Minibinder variants against an Actinomycetota nucleotidyltransferase

The target is a nucleotidyltransferase from Actinomycetota.

Target sequence: MAARPDLRSIVERNRMEILDLVRRHRGRSIAVFGSVARGEATLDSDIDFLVEFESSTSLLDLVHLEAALAELLGVDVDVVSEGALLDRDAEIRNDAIKL

Starting binder, 75 residues: MTEEEREEISANPVAKEEILLAMNLAAKAKRERTPLPEGAAIIREAIRSLPAYKQSPRMRELLDKGAEYLIARLQ

Co-folded model of the target and the binder:
């Protein structure tokens, strides 16, 4: 039986590096949500991160953070801006697991 | 999209907020495995109904490019 790393463990192993990338891209906080947070992720899954950005952020900050996280973690990543969540998606905040 | 184009959008606070919303909608479509034609329509409609889309021909051009960038990422 081969043990495979799951995406949650990849995130936890890289916690400090993730937080450093967030700070360097004007993020105030980062959480994981979606299938990874629910324990339903597969190796084909993207990792969904919810990020609270400073008001001074640019679109480059989000795009660069997303690319840097993907490079660090070796998987596809989607960054969702907490400040731009729609009211019907606000429950993501409640389900997100903050790093 | 070029970095200069992204910076031009970011310098417009209304446009920046609106494109961040569109980026969230694109990520949602990807998470939900929305079929590509439907996902593209959602993103285009969201972008083209935003106040910033009507600010100038230049902003409209930039936002249309942003929409196509986001649609390309759904694949």
């Amino acid at each position: 039986m081969a043990a495979r790393p799951d995406l949650r463990s990849i995130v936890e192993r890289n916690r400090m590096e993730i937080l450093d990338l967030v700070r360097r891209h004007r993020g105030r906080s980062i959480a994981v949500f979606g299938s990874v947070a629910r324990g339903e992720a597969t190796l084909d899954s993207d990792i969904d991160f919810l990020v609270e950005f400073e008001s001074s952020t640019s679109l480059l900050d989000l795009v660069h953070l997303e690319a840097a996280l993907a490079e660090l973690l070796g998987v596809d990543v989607d960054v969702v801006s907490e400040g731009a969540l729609l009211d019907r998606d606000a429950e993501i905040r409640n389900d997100a697991i903050k790093l | 999209m070029t970095e200069e184009e992204r910076e031009e959008i970011s310098a417009n606070p209304v446009a920046k907020e609106e494109i961040l919303l569109a980026m969230n909608l694109a990520a949602k479509a990807k998470r939900e495995r929305t079929p590509l034609p439907e996902g593209a329509a959602i993103i285009r409609e969201a972008i083209r109904s935003l106040p910033a889309y009507k600010q100038s021909p230049r902003m409209r051009e930039l936002l249309d490019k942003g929409a196509e960038y986001l649609i390309a990422r759904l694949q």

All complex structures here are predicted, and each effect on binding is computed from them rather than measured.

The first candidate carries E7→P in helix 1 of the binder, and it is predicted to bind worse than the start. Neither design can be placed reliably on the target, so contacts cannot explain the result. Proline lacks the backbone amide hydrogen that a helix uses for hydrogen bonding, and it may disturb this one. The starting design remains the baseline, the design on which the next mutation is made.

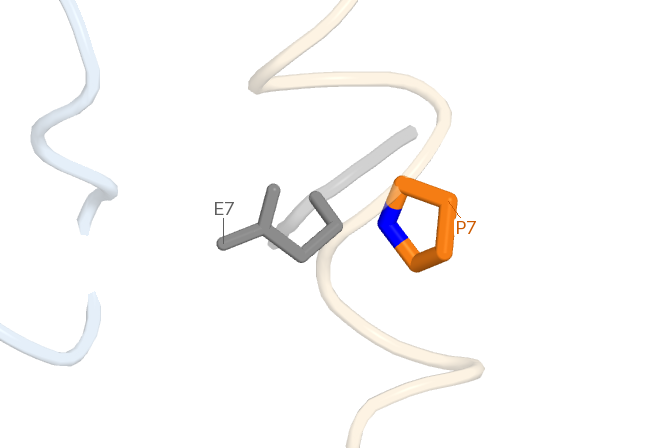
E7→P is shown with the old binder laid onto the new pose, the old side chain gray and the new one orange; target residues, blue in the close-ups, are too distant to appear here. Here and below, any dashes link polar atoms that lie close in one sampled model; the text follows the consensus of the predictions, so the two can differ.

I9→R, also in helix 1, underperforms in silico. A branched hydrophobic side chain gives way to a long, charged one, which could cost the helix useful nonpolar surface. The binding mode is uncertain both before and after, so that reading is tentative, and I9 stays.

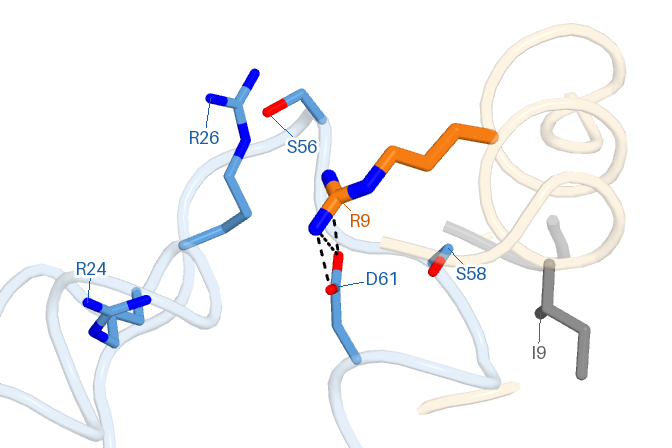
I9→R is shown with the old binder superimposed on the new pose, near target R24, R26, S56, S58 and D61.

With N24→H in binder helix 2, predicted affinity is lower. The imidazole ring takes more room than the amide it replaces, but neither model settles into a dependable pose that would reveal whether this matters. The baseline is unchanged.

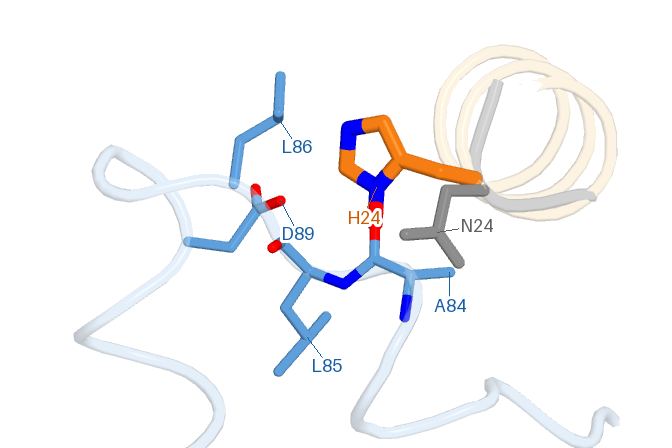
N24→H appears beside target A84, L85, L86 and D89, with the old binder overlaid on the new pose.

R6→L in helix 1 is predicted to bind far better. Where the arginine version has no trustworthy placement, the leucine now rests against target L59 and L60. These neighboring leucines offer a hydrophobic patch, and a compact nonpolar side chain probably covers it more favorably than a flexible, charged one. This candidate becomes the baseline.

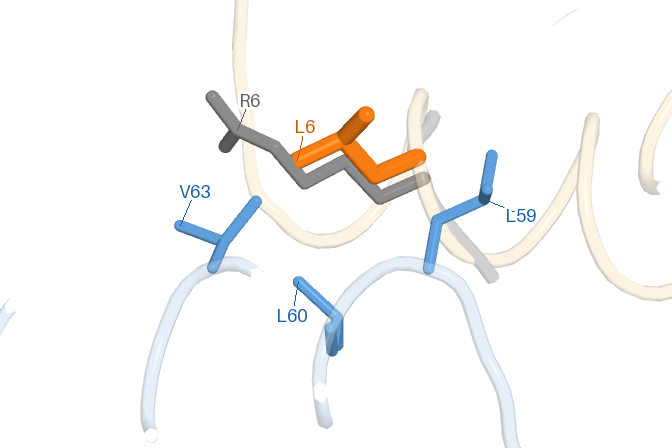
R6→L is shown with target L59, L60 and V63.

The next candidate adds L21→Q in helix 2, and predicted affinity increases. Both side chains lie against target A84 and L86, so the contacts alone do not account for the gain. The position may be partly exposed, in which case glutamine could touch the target with its methylene groups while offering its amide to water. Q21 is carried forward with L6.

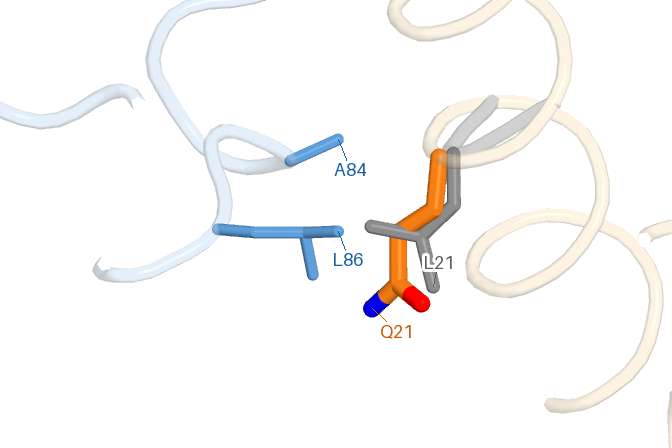
L21→Q is drawn next to target A84 and L86.

N24→M, a turn farther along helix 2, is expected to hurt. In the baseline, the asparagine sits against target V80 and hydrogen bonds to the backbone of target S81 and A84. Methionine gives up those bonds and spreads across target V80, A84, L85 and D89. Elsewhere, binder K30 gains contact with target D46, while binder K16 loses its hydrogen bond to the target S55 backbone and binder K28 its salt bridge to target D89. Such scattered changes suggest that the longer side chain shifts how the helix sits. N24 is retained.

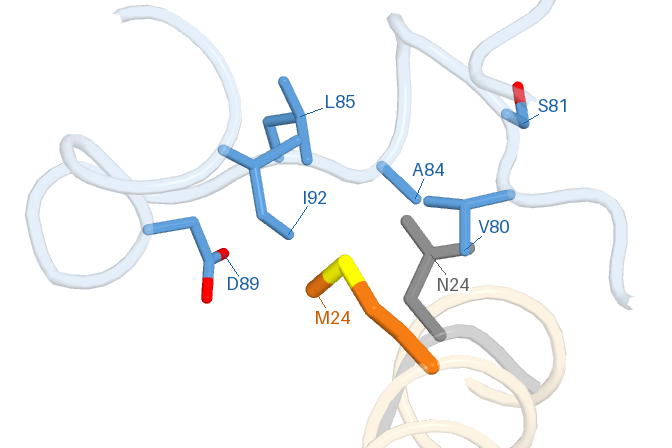
N24→M is shown among target V80, S81, A84, L85, D89 and I92.

For I9→H in helix 1, predicted affinity is much lower. Histidine touches target L59 just as isoleucine does, so no lost partner explains the drop. A flat, polar ring is presumably a poorer match for that leucine than an aliphatic side chain, and the baseline keeps I9.

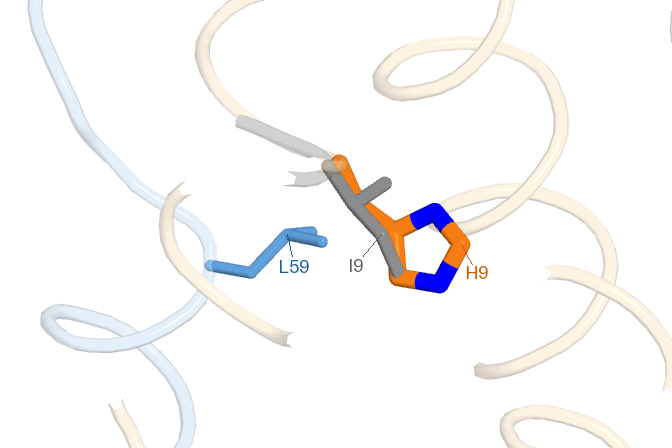
I9→H is shown alongside target L59.

R73→Y, in binder helix 5, leaves predicted affinity about the same. Arginine forms a salt bridge with target E66, whereas tyrosine leans on E66 and hydrogen bonds to both it and target D78. These two ways of engaging an acidic surface appear to be worth roughly the same, and the mutation is not adopted.

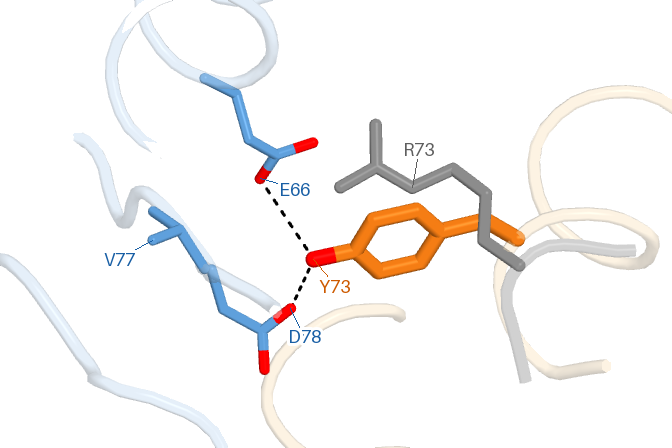
R73→Y appears with target E66, V77 and D78.

M23→F in helix 2 outperforms the baseline in silico. Methionine only grazes target L59, L62 and V63, while phenylalanine makes firm contact with L62, although binder Q21 loses its contact with target A84. A less flexible hydrophobic side chain may sit better against this nonpolar face of the target helix. F23 joins L6 and Q21 in the baseline.

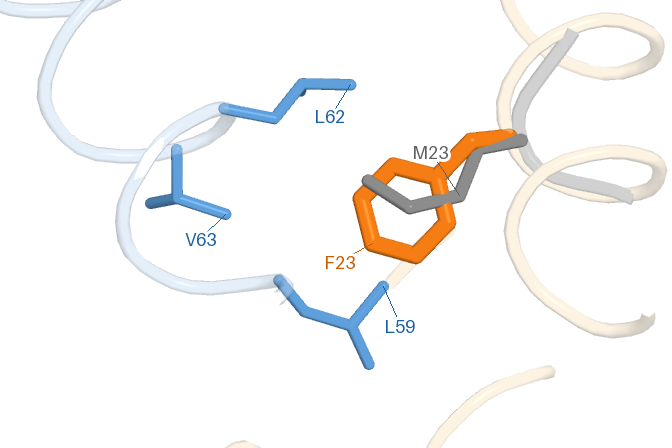
M23→F is shown facing target L59, L62 and V63.

With N24→A in helix 2, predicted binding is essentially unchanged. Alanine gives up the hydrogen bonds to the backbone of target S81 and A84, along with the packing against A84, and only brushes target V80. Binder K28 loses its salt bridge to target D89 but also escapes the like charge of target R88, and binder K30 no longer rests on target D78. In return, binder L20 meets target S81, binder Q21 regains target A84, and binder R73 forms a salt bridge with target D78. The asparagine's hydrogen bonds thus seem dispensable when the replacement is small and other contacts can compensate. The baseline keeps N24.

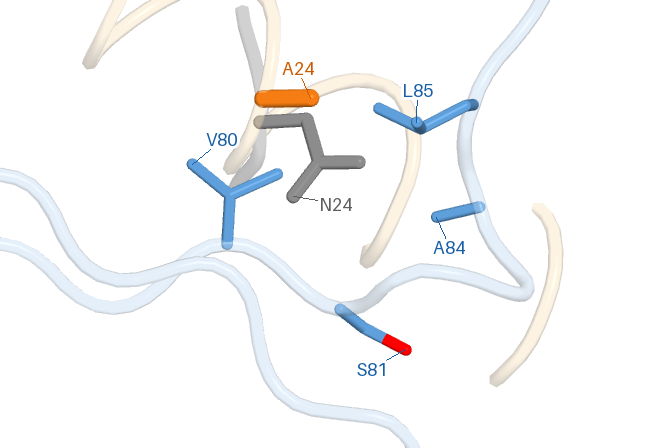
N24→A is drawn with target V80, S81, A84 and L85.

N24→M, now made on the baseline containing F23, is predicted to bind far worse. Methionine reaches target V80, L85 and D89, but loses the asparagine's backbone hydrogen bonds and its contact with target A84. Binder K28 parts from target D89 and R88, while binder L20, Q21 and A27 pick up target S81, A84 and D78, respectively. Alanine tolerates much the same losses, so the likelier cause is methionine's bulk, which would also fit the earlier histidine result. The mutation is set aside.

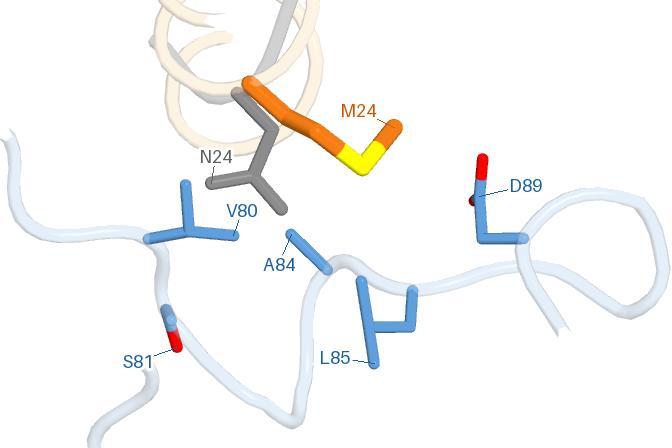
N24→M is shown against target V80, S81, A84, L85 and D89.

When F23→Y is made in helix 2, predicted affinity decreases sharply. The ring keeps target L62 and adds target L59, and the tyrosine hydrogen bonds to target E66 and the backbone of target V79. Helix 1, however, loses ground: the hydrogen bonds from binder E7 to target S58 and from binder S10 to the target L59 backbone disappear, as does binder I9's contact with L59. Accommodating the hydroxyl may move the binder enough to loosen helix 1, at a cost the new bonds do not repay. F23 stays.

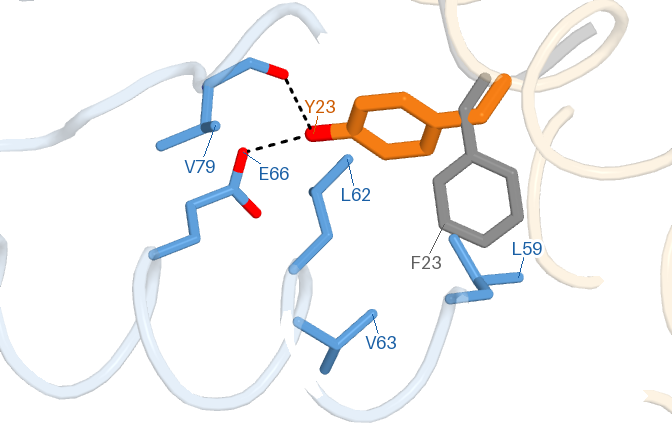
F23→Y appears among target L59, L62, V63, E66 and V79.

S10→Y in helix 1 underperforms in silico by a wide margin. Serine nestles against target S58 and hydrogen bonds to the backbone of target L59. Tyrosine bonds to the target T57 backbone instead and covers T57, S58 and L59. Binder Q21 and F23 gain contact with target A84 and L59, respectively, but binder I9 and K16 both lose L59, and K16 also loses its own bond to the T57 backbone. The large ring probably crowds its neighbors off this stretch of the target, and S10 is kept.

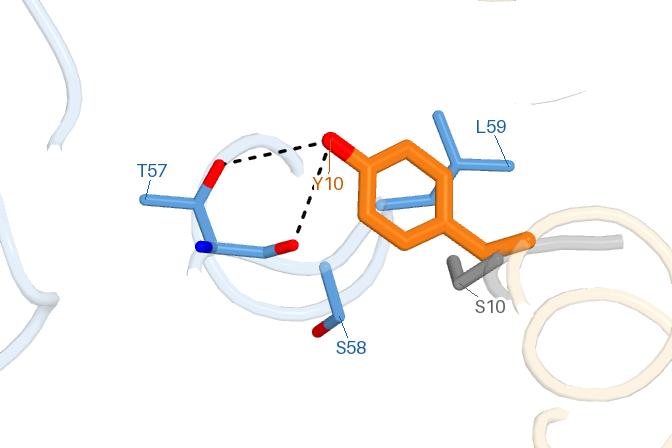
S10→Y is shown beside target T57, S58 and L59.

I19→M in helix 2 is expected to help. Either residue contacts target L59, but with methionine present, binder F23 also reaches L59 and binder Q21 recovers target A84. An unbranched, more adaptable side chain may let helix 2 settle more closely against the target. M19 enters the baseline.

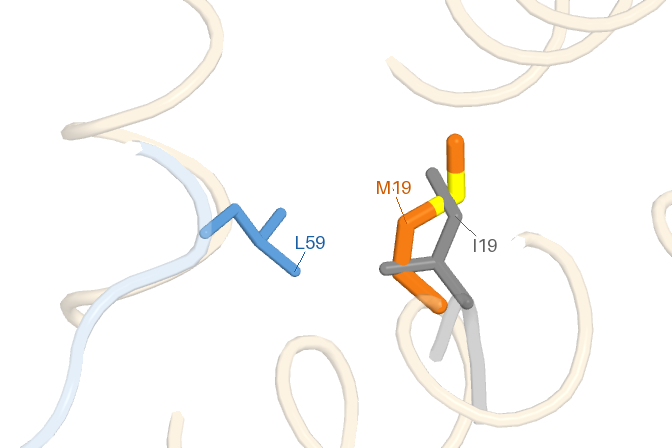
I19→M is drawn next to target L59.

F23→L in helix 2 performs about as well as the baseline in silico. Phenylalanine by now lies against target L59, L62 and V63, whereas leucine only skims L59 and L62, and binder N24 stops packing against target A84. The thinner contacts do not explain the even result, which suggests that an aromatic ring is not essential here, at least alongside binder M19. F23 remains.

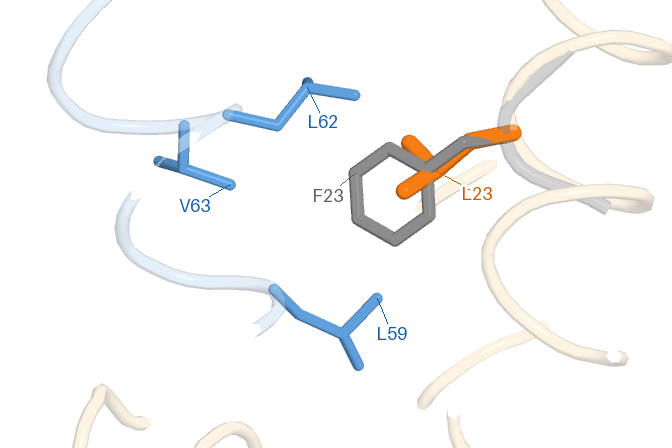
F23→L is shown with target L59, L62 and V63.

Q21→E in helix 2 makes no appreciable difference to predicted affinity. Glutamate has nearly the shape of glutamine and touches the same target residues, A84 and L86. Tolerance of a charge fits the idea of a partly solvated position. The baseline keeps Q21.

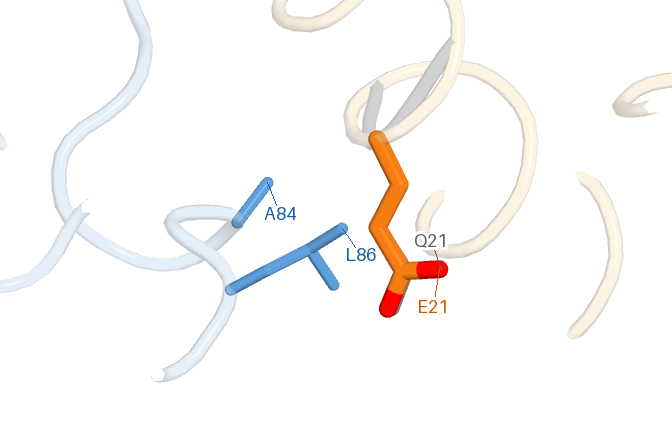
Q21→E appears beside target A84 and L86.

The best design overall is R6→L/I19→M/L21→Q/M23→F. It is predicted to bind far better than the start, and its interface is modelled with confidence.

Final sequence: MTEEELEEISANPVAKEEMLQAFNLAAKAKRERTPLPEGAAIIREAIRSLPAYKQSPRMRELLDKGAEYLIARLQ

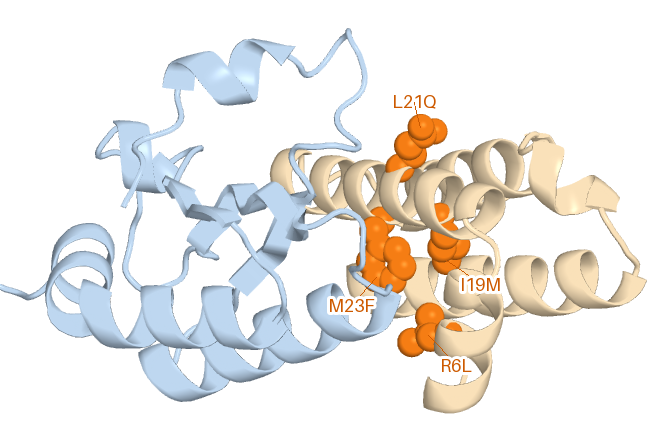
The whole final complex is shown with the target pale blue, the binder pale orange and the side chains that differ from the start as orange spheres.

The predictions favor, above all, nonpolar cover for the target's L59, L60, L62 and V63, supplied by binder helices 1 and 2. That means leucine at binder position 6, isoleucine at 9, methionine at 19, and phenylalanine or leucine at 23. Beside this patch, the small binder S10 bonds to the target backbone. On the target surface from V80 to L86, the models prefer glutamine or glutamate at binder position 21 and a compact residue, asparagine or alanine, at 24.

Polar contacts complete the modelled interface. Binder E3 and E7 hydrogen bond to target H64 and S58, respectively, and binder K16 to the backbone of target S55 and T57. Salt bridges link binder K28 to target D89, binder K30 to target D46 and D78, and binder R73 to target E66, though tyrosine serves about equally at 73. Most of these contacts are not tested individually, so their value is less certain.

The predictions disfavor proline at binder position 7, charged or polar replacements at 6 and 9, bulky side chains at 10 and 24, and tyrosine at 23. Added local contacts are not expected to help when they come at the expense of the binder's hold around target L59.